# Designing a minibinder for a ToxN/AbiQ family toxin

The surface covered by this binder was a patchwork of loops, strands and helices, rich in lysine, arginine and aromatic rings. It belonged to a bacterial ToxN/AbiQ family toxin from a type III toxin-antitoxin system. All structures and binding outcomes here were computed, and none was measured.

Target sequence: MAEAIKYGFYTVNPDYLEYLNQIDSEVYYNPSYRNSIKPFVGIIVGIENYNYFIPISSAKEKHKRWKNVSDEHFLIYEVIDNNITINGDIYKYYSDEEKMHILSILDIKKMIPVPNGCYERIEFDELDDIRYKDLFEKEYAFCLKVKTKVLKKVEKLYQKQKETGTIRRANCNFSELEKAMLDWK

Starting 71-residue minibinder: QSLITDEYLFILEELADEVLDEKRGPGLVPSEMVTLTEEEIEAVLERFRPYVTEEQLEAYRKYLENNYLEQ

Predicted starting complex, target first:
């Protein structure tokens, strides 16, 4: 499938992210994205084959209460021994002997269209910081495992918003962002 | 050796969505969050029972209770 070669980790031009955020406040943008890596998963969506990018967000305490999967997200996690704990990291019950270490969130409802020239592939082998490399490799392995499920949920969410015109809570407005992308220089 | 697998967890959580849709109707809670009553947990487990052994089913019960049980 053509989408398989785009199913990787990318950065997105922070000027473009800021531009979209001004149009739709649900689009993730933080000035720190200019000085650190904010990863996205790249995919092709819909009849017009727009390039959409799904942000990967840091795990937070609230995510302990989230389902592992919904129509709008996946928790990206690993299963580890209960005895392993790092202060500040987010854990969720898995079994009596193991726990879920929530690494991040693949936040499908926050996906955005991005024009050619505004995204760049992250090459894990070129990362100097071993902690980022290890984290990205774990996250990417998870994203590959659930790829087919992700693509189905992306298409379902995209089509439902286009058909109903309803923008659910915390969702990006795909139609408005597509107009904004076409106006981008 | 593990009683729980990711594939069955995804199925379990989809079944929870089905139970909530039937018992509560339109969701007033964001789609990513869930709390389940004891009755709802039992309904989910009854739908899930054909997928697993009784030992495995008990592990998934603990999973739902520890993560999603309504206070």
């Amino acid at each position: 499938m053509a989408e398989a070669i785009k199913y990787g980790f990318y950065t997105v031009n922070p000027d473009y992210l800021e531009y979209l955020n001004q149009i739709d406040s649900e689009v993730y943008y933080n000035p720190s994205y200019r000085n650190s890596i904010k990863p996205f998963v790249g995919i092709i969506v819909g009849i017009e084959n727009y390039n959409y990018f799904i942000p990967i967000s840091s795990a937070k305490e609230k995510h302990k209460r989230w389902k592992n999967v919904s129509d709008e997200h996946f928790l990206i996690y690993e299963v580890i021994d209960n005895n392993i704990t790092i202060n500040g990291d987010i854990y969720k019950y898995y079994s009596d002997e193991e726990k879920m270490h929530i690494l991040s969130i693949l936040d499908i409802k926050k996906m955005i269209p991005v024009p050619n020239g505004c995204y760049e592939r992250i090459e894990f082998d070129e990362l100097d910081d071993i902690r980022y490399k290890d984290l990205f490799e774990k996250e990417y392995a998870f994203c590959l495992k659930v790829k087919t499920k992700v693509l189905k949920k992306v298409e379902k969410l995209y089509q439902k918003q286009k058909e109903t015109g309803t923008i659910r809570r915390a969702n990006c407005n795909f139609s408005e962002l597509e107009k904004a992308m076409l106006d981008w220089k | 050796q593990s009683l729980i697998t990711d594939e069955y967890l995804f199925i379990l959580e989809e079944l929870a969505d089905e139970v909530l849709d039937e018992k509560r109707g339109p969701g007033l809670v964001p789609s990513e969050m869930v709390t389940l009553t004891e009755e709802e947990i039992e309904a989910v487990l009854e739908r899930f029972r054909p997928y697993v052994t009784e030992e495995q089913l008990e592990a998934y019960r603990k999973y739902l209770e520890n993560n999603y049980l309504e206070q």

In the starting model, the binder's first helix lay against target residues including Val69, Tyr94 and Lys149. A binder loop ran past the target's Trp66 and Lys67, and the third helix met the target's Lys92 and Tyr93. Each round applied one or more mutations to the running best, initially this design.

Round 1. Next to the running best, the Leu9 to Ile variant was predicted to bind about equally well. Both side chains rested against the target's Tyr94 from the first helix, suggesting that either hydrophobic shape suited the ring. Leucine stayed.

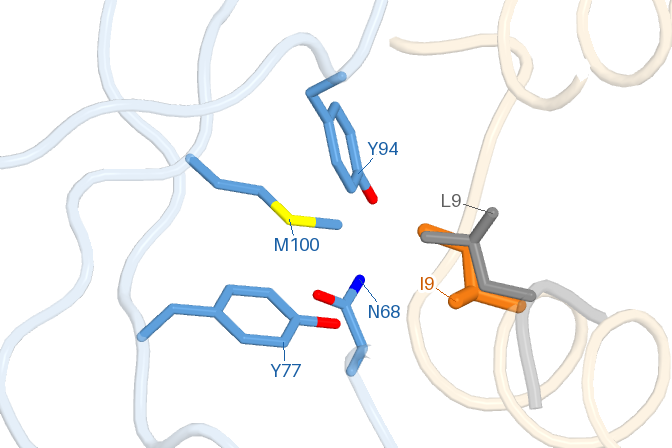
Leu9 to Ile, with the old side chain in gray, the new one in orange, and target residues Asn68, Tyr77, Tyr94 and Met100 in blue. In every panel, a dashed line is a polar contact in that particular model; some don't hold up in repeat predictions, and the text doesn't count them.

Round 2. Think of Asp17 to Val as a neutral mutation for predicted binding. This first-helix position exchanged a salt bridge with the target's Lys67 for nonpolar contact with the same residue. Lysine has a hydrocarbon stem beneath its charged tip, so one interaction may have compensated for the other. Aspartate was retained.

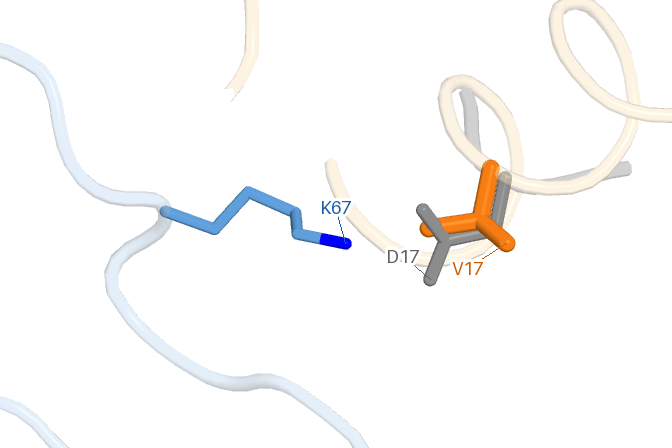
Asp17 to Val beside the target's Lys67.

Round 3. The computed affinity of the Glu32 to Pro variant, set against the running best, came out about even. In the binder's loop, proline preserved contact with the target's Trp66 and a backbone hydrogen bond to its Lys67. A salt bridge to the target's Arg169 disappeared, but so did a close approach to its like-charged Glu72, and those effects may have canceled. The mutation was not kept.

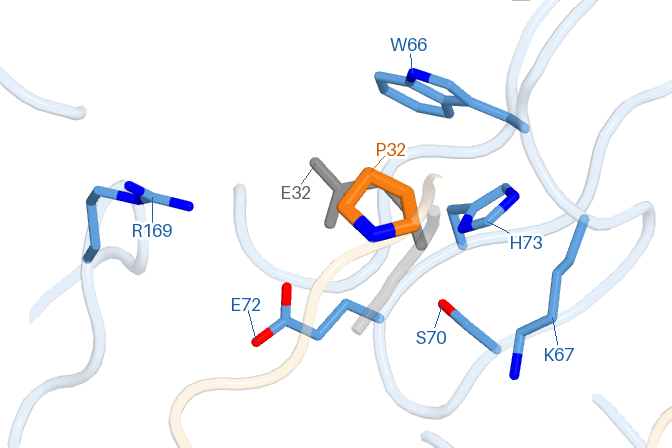
Glu32 to Pro among target residues including Trp66, Lys67, Glu72 and Arg169.

Round 4. What was modeled here was Leu9 to Glu, and it appeared to impair binding. Glutamate gave up contact with the target's Tyr94 and hydrogen-bonded to its Asn68 and Tyr77, while the binder's Glu13 and Asp6 lost their respective bonds to those residues. Given that isoleucine was tolerated, this spot probably preferred a hydrophobic side chain. Leucine stayed again.

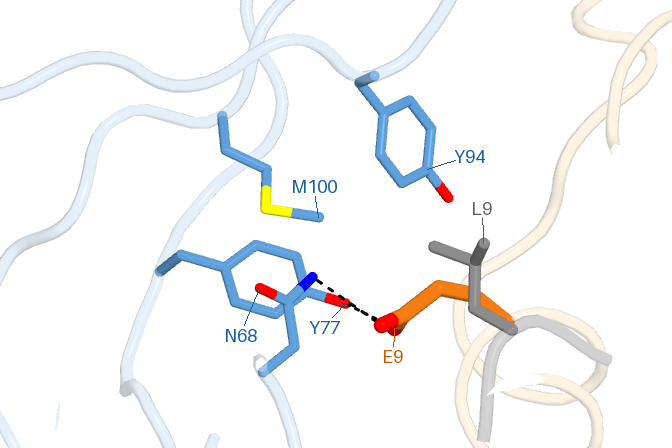
Leu9 to Glu with the target's Asn68, Tyr77, Tyr94 and Met100.

Round 5. From what the model said, Val34 to Phe likely enhanced binding. This loop residue leaned on the target's Lys67 both before and after, so no new partner explained the gain. A broad ring may simply have covered the lysine's stem better. The variant became the running best.

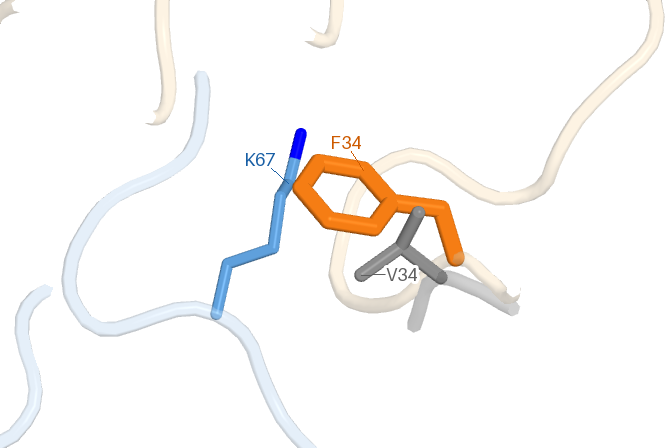
Val34 to Phe next to the target's Lys67.

Round 6. Next to the running best, a variant combining Ile4 to Val, Asn66 to Phe and Tyr68 to Gln was predicted to bind worse. Near the binder's N-terminus, Val4 held on to the target's Tyr94 and also touched its Ser95. In the third helix, Phe66 kept contact with the target's Tyr93, but Gln68 lost tyrosine's contact with the target's Lys67 and hydrogen bond to its Lys92. That loss was a plausible cause, though this round could not separate the mutations. All were discarded.

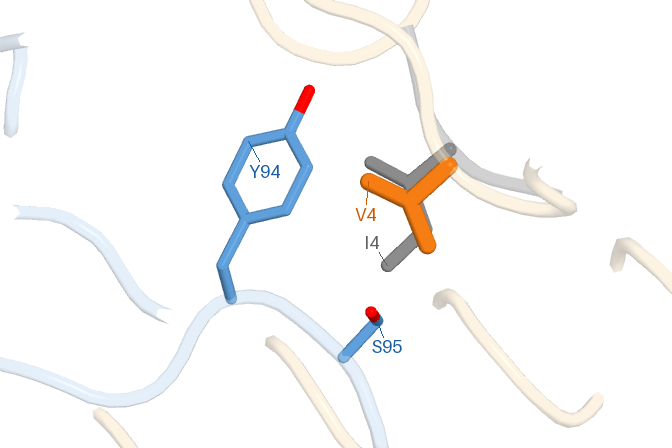
Ile4 to Val alongside the target's Tyr94 and Ser95.

Round 7. The predicted affinity of the Pro26 to Trp variant came out ahead of the running best. Neither residue made a lasting target contact from this loop position, so the benefit may have been indirect, perhaps through a change in loop shape. Elsewhere, the binder's Glu13 and Glu14 gained salt bridges to the target's Lys67 and Lys153, respectively, while binder residues Ser31 and Glu32 lost backbone hydrogen bonds to that same Lys67. Trp26 was carried forward.

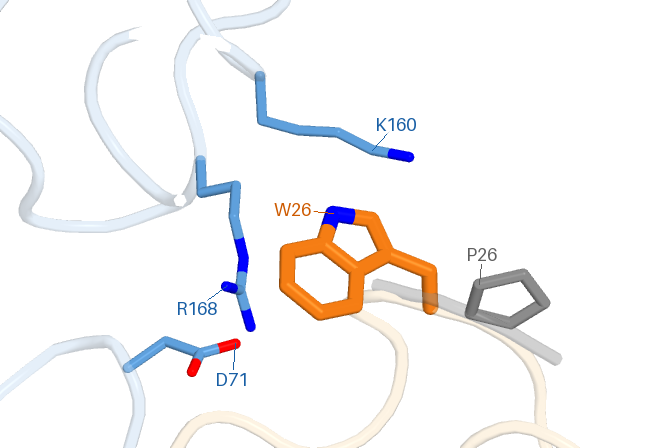
Pro26 to Trp, with the old binder laid onto the new pose, near the target's Asp71, Lys160 and Arg168.

Round 8. Think of Asp6 to Arg, Gly27 to Val and Met33 to Asp together as an upgrade to predicted binding. The two loop positions had previously lacked stable contacts. Now Val27 touched the target's Thr166 and made a backbone hydrogen bond to its Arg168, while Asp33 formed a salt bridge and a backbone hydrogen bond with the target's Arg65. In the first helix, Arg6 settled against the target's Phe142, but gave up hydrogen bonds to its Tyr77 and Tyr94 and faced a like charge in Lys145, formerly a salt-bridge partner. The loop's gains may have outweighed that cost, but no mutation could be credited alone. All three joined the running best.

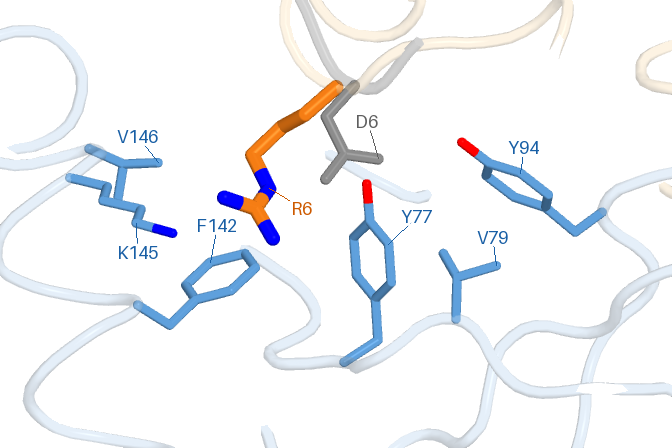
Asp6 to Arg among target residues including Tyr77, Tyr94, Phe142 and Lys145.

Round 9. When Glu13 to Leu was modeled, it appeared to impair binding severely. From the first helix, glutamate had nestled against the target's Lys67, Asn68 and Val69, forming a salt bridge and a backbone hydrogen bond with the lysine. With leucine, the binder could not be placed reliably. The acidic group probably helped anchor it to this target loop, and Glu13 stayed.

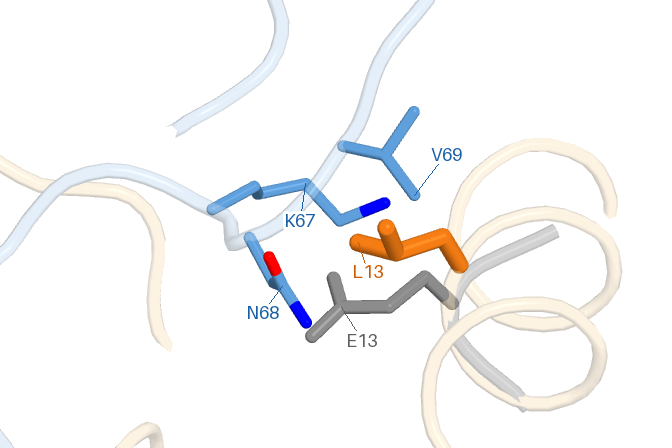
Glu13 to Leu, with the variant laid onto the earlier design's pose, beside the target's Lys67, Asn68 and Val69.

Round 10. According to the model, Ser31 to Pro likely diminished binding greatly. This loop serine had hydrogen-bonded to the target's Glu72 and, backbone to backbone, to its Lys67. The variant had no trustworthy bound arrangement to inspect. Proline lacks both a hydroxyl and a backbone NH, and it restricts the chain's shape, any of which could have mattered. Serine was kept.

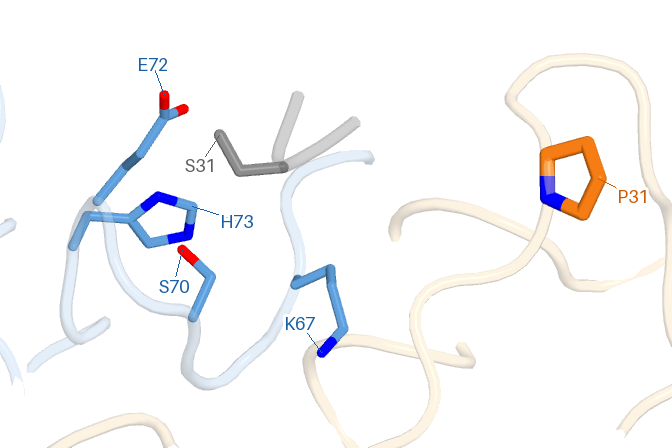
Ser31 to Pro, with the variant laid onto the earlier design's pose, near the target's Lys67, Ser70, Glu72 and His73.

Round 11. Next to the running best, the Ile4 to Arg variant was predicted to bind far worse. Isoleucine had lain against the target's Tyr94 and made a backbone hydrogen bond to it, whereas arginine found no consistent partner. A compact hydrophobic group probably secured this end of the binder better than a long, charged one. Ile4 remained.

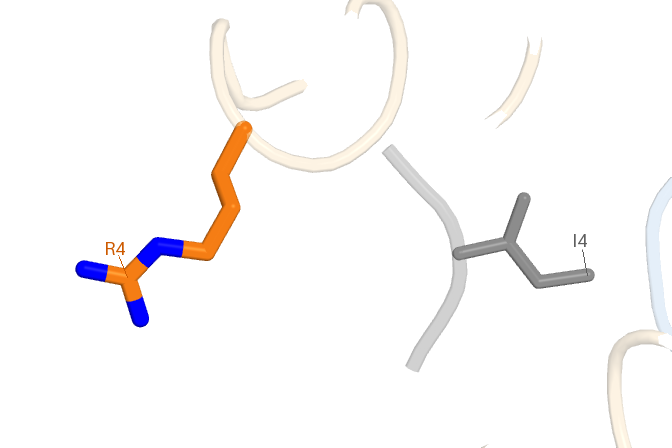
Ile4 to Arg, with the old binder laid onto the new pose and no target residue close enough to be drawn.

Round 12. Think of Phe34 to Val as a large downgrade to predicted binding. Phenylalanine had covered the target's Lys67 and by now also shared a backbone hydrogen bond with its Arg65. Valine only grazed the lysine, and the binder's Glu7, Phe10 and Ser31 lost interactions too. The reversal seemed to cost more than round 5 had gained, perhaps because the altered loop had come to depend on the ring. Phe34 stayed.

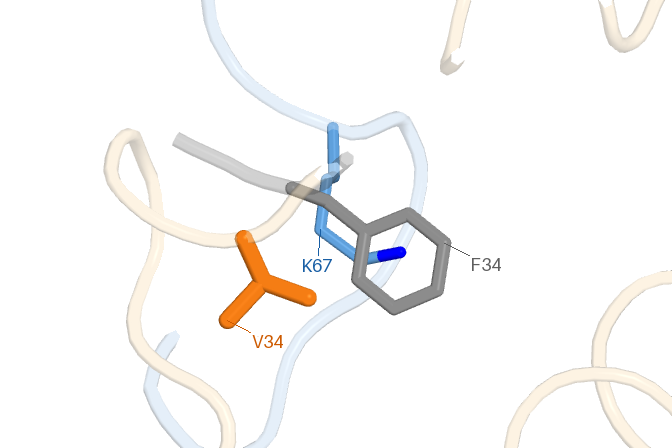
Phe34 to Val, with the old binder laid onto the new pose, beside the target's Lys67.

Round 13. The computed affinity of the Tyr63 to Phe variant, set against the running best, came out behind. This third-helix ring still met the target's Tyr94 and now reached its Met100. The deleted hydroxyl had no steady hydrogen bond to the target in the running best, so local contacts did not explain the drop. Distant losses, including the salt bridge from the binder's Glu13 to the target's Lys67, may have contributed. Tyrosine was retained.

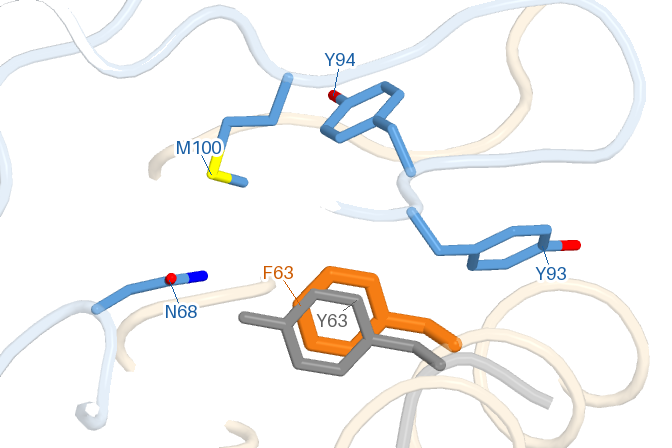
Tyr63 to Phe with the target's Asn68, Tyr93, Tyr94 and Met100.

Round 14. What was modeled this time was Tyr68 to Gln alone, and it appeared to impair binding sharply. The third-helix tyrosine had pressed against the target's Lys67 and Lys92, hydrogen-bonding to the latter and to the backbone of the target's Asn68. Glutamine yielded no dependable placement of the binder. It can form hydrogen bonds, but probably could not replace the ring's reach and flat surface. This supported the suspicion from round 6, and Tyr68 stayed.

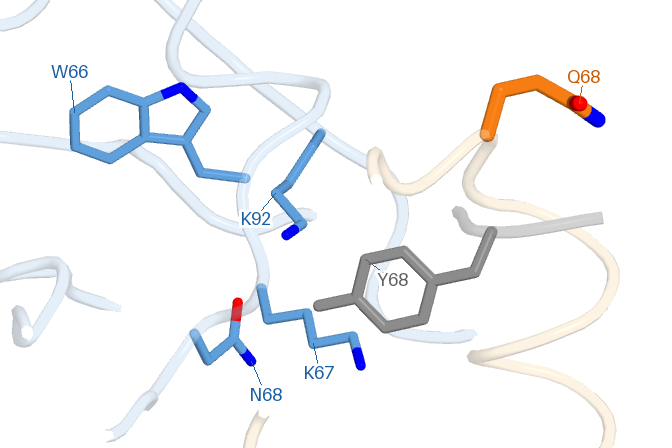
Tyr68 to Gln among the target's Trp66, Lys67, Asn68 and Lys92.

Round 15. From what the model said, Phe34 to Glu likely weakened binding a great deal. An acid might seem suited to the target's basic Arg65 and Lys67, yet glutamate merely brushed the arginine, losing the backbone bond to it and the contact with the lysine. Together with the valine results, this suggested that the position needed a broad nonpolar surface more than an opposite charge. The mutation was dropped.

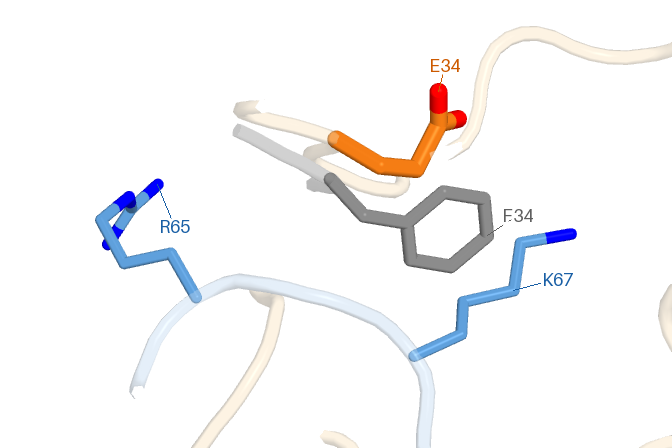
Phe34 to Glu near the target's Arg65 and Lys67.

Round 16. Next to the running best, the Asn67 to Phe variant was predicted to bind much worse. In the third helix, asparagine had touched the target's Lys92 and hydrogen-bonded to the backbone of its Tyr93. Phenylalanine contacted both but could not supply that bond. The binder shifted, and its Glu7, Phe10 and Glu13 lost contacts, suggesting that the small amide had helped keep it aligned. Asn67 remained.

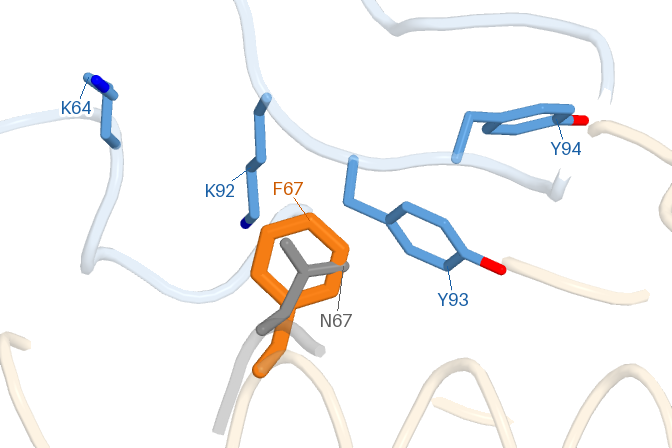
Asn67 to Phe with the target's Lys64, Lys92, Tyr93 and Tyr94.

The overall best design came from round 8 and carried Asp6 to Arg, Pro26 to Trp, Gly27 to Val, Met33 to Asp and Val34 to Phe. It was predicted to bind far better than the start, with a confidently modeled interface. In this design Trp26 had found partners, resting against the target's Leu157, Lys160 and Arg168 and hydrogen-bonding to its Asp71.

Final sequence: QSLITREYLFILEELADEVLDEKRGWVLVPSEDFTLTEEEIEAVLERFRPYVTEEQLEAYRKYLENNYLEQ

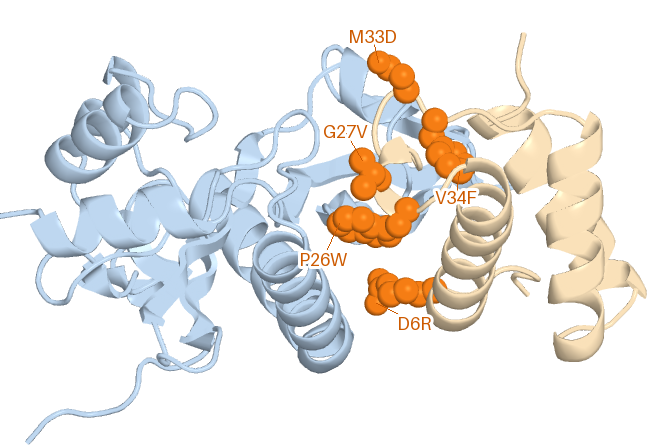
The whole final complex, with the target in pale blue, the binder in pale orange, and side chains that differ from the start as orange spheres.

The predictions favored a binder that surrounded the target's Lys67, with glutamate at binder position 13, phenylalanine at 34 and tyrosine at 68. Along the target's Lys92 to Tyr94, they favored aliphatic side chains at binder positions 4 and 9, tyrosine at 63 and a hydrogen-bonding asparagine at 67. In the binder's loop, they preferred serine at 31 and tryptophan at 26, while Val27 and Asp33 were supported only as a package with Arg6. Binder positions 17 and 32 each tolerated a nonpolar replacement, at least in the starting design.

The predictions argued against putting charge at the binder's hydrophobic positions 4, 9 and 34, removing its rings at 34 and 68, or trading its polar groups at 13, 31, 63 and 67 for nonpolar ones. On this positively charged surface, they favored covering lysine stems with aromatic rings while keeping well-placed salt bridges and hydrogen bonds to the target's backbone.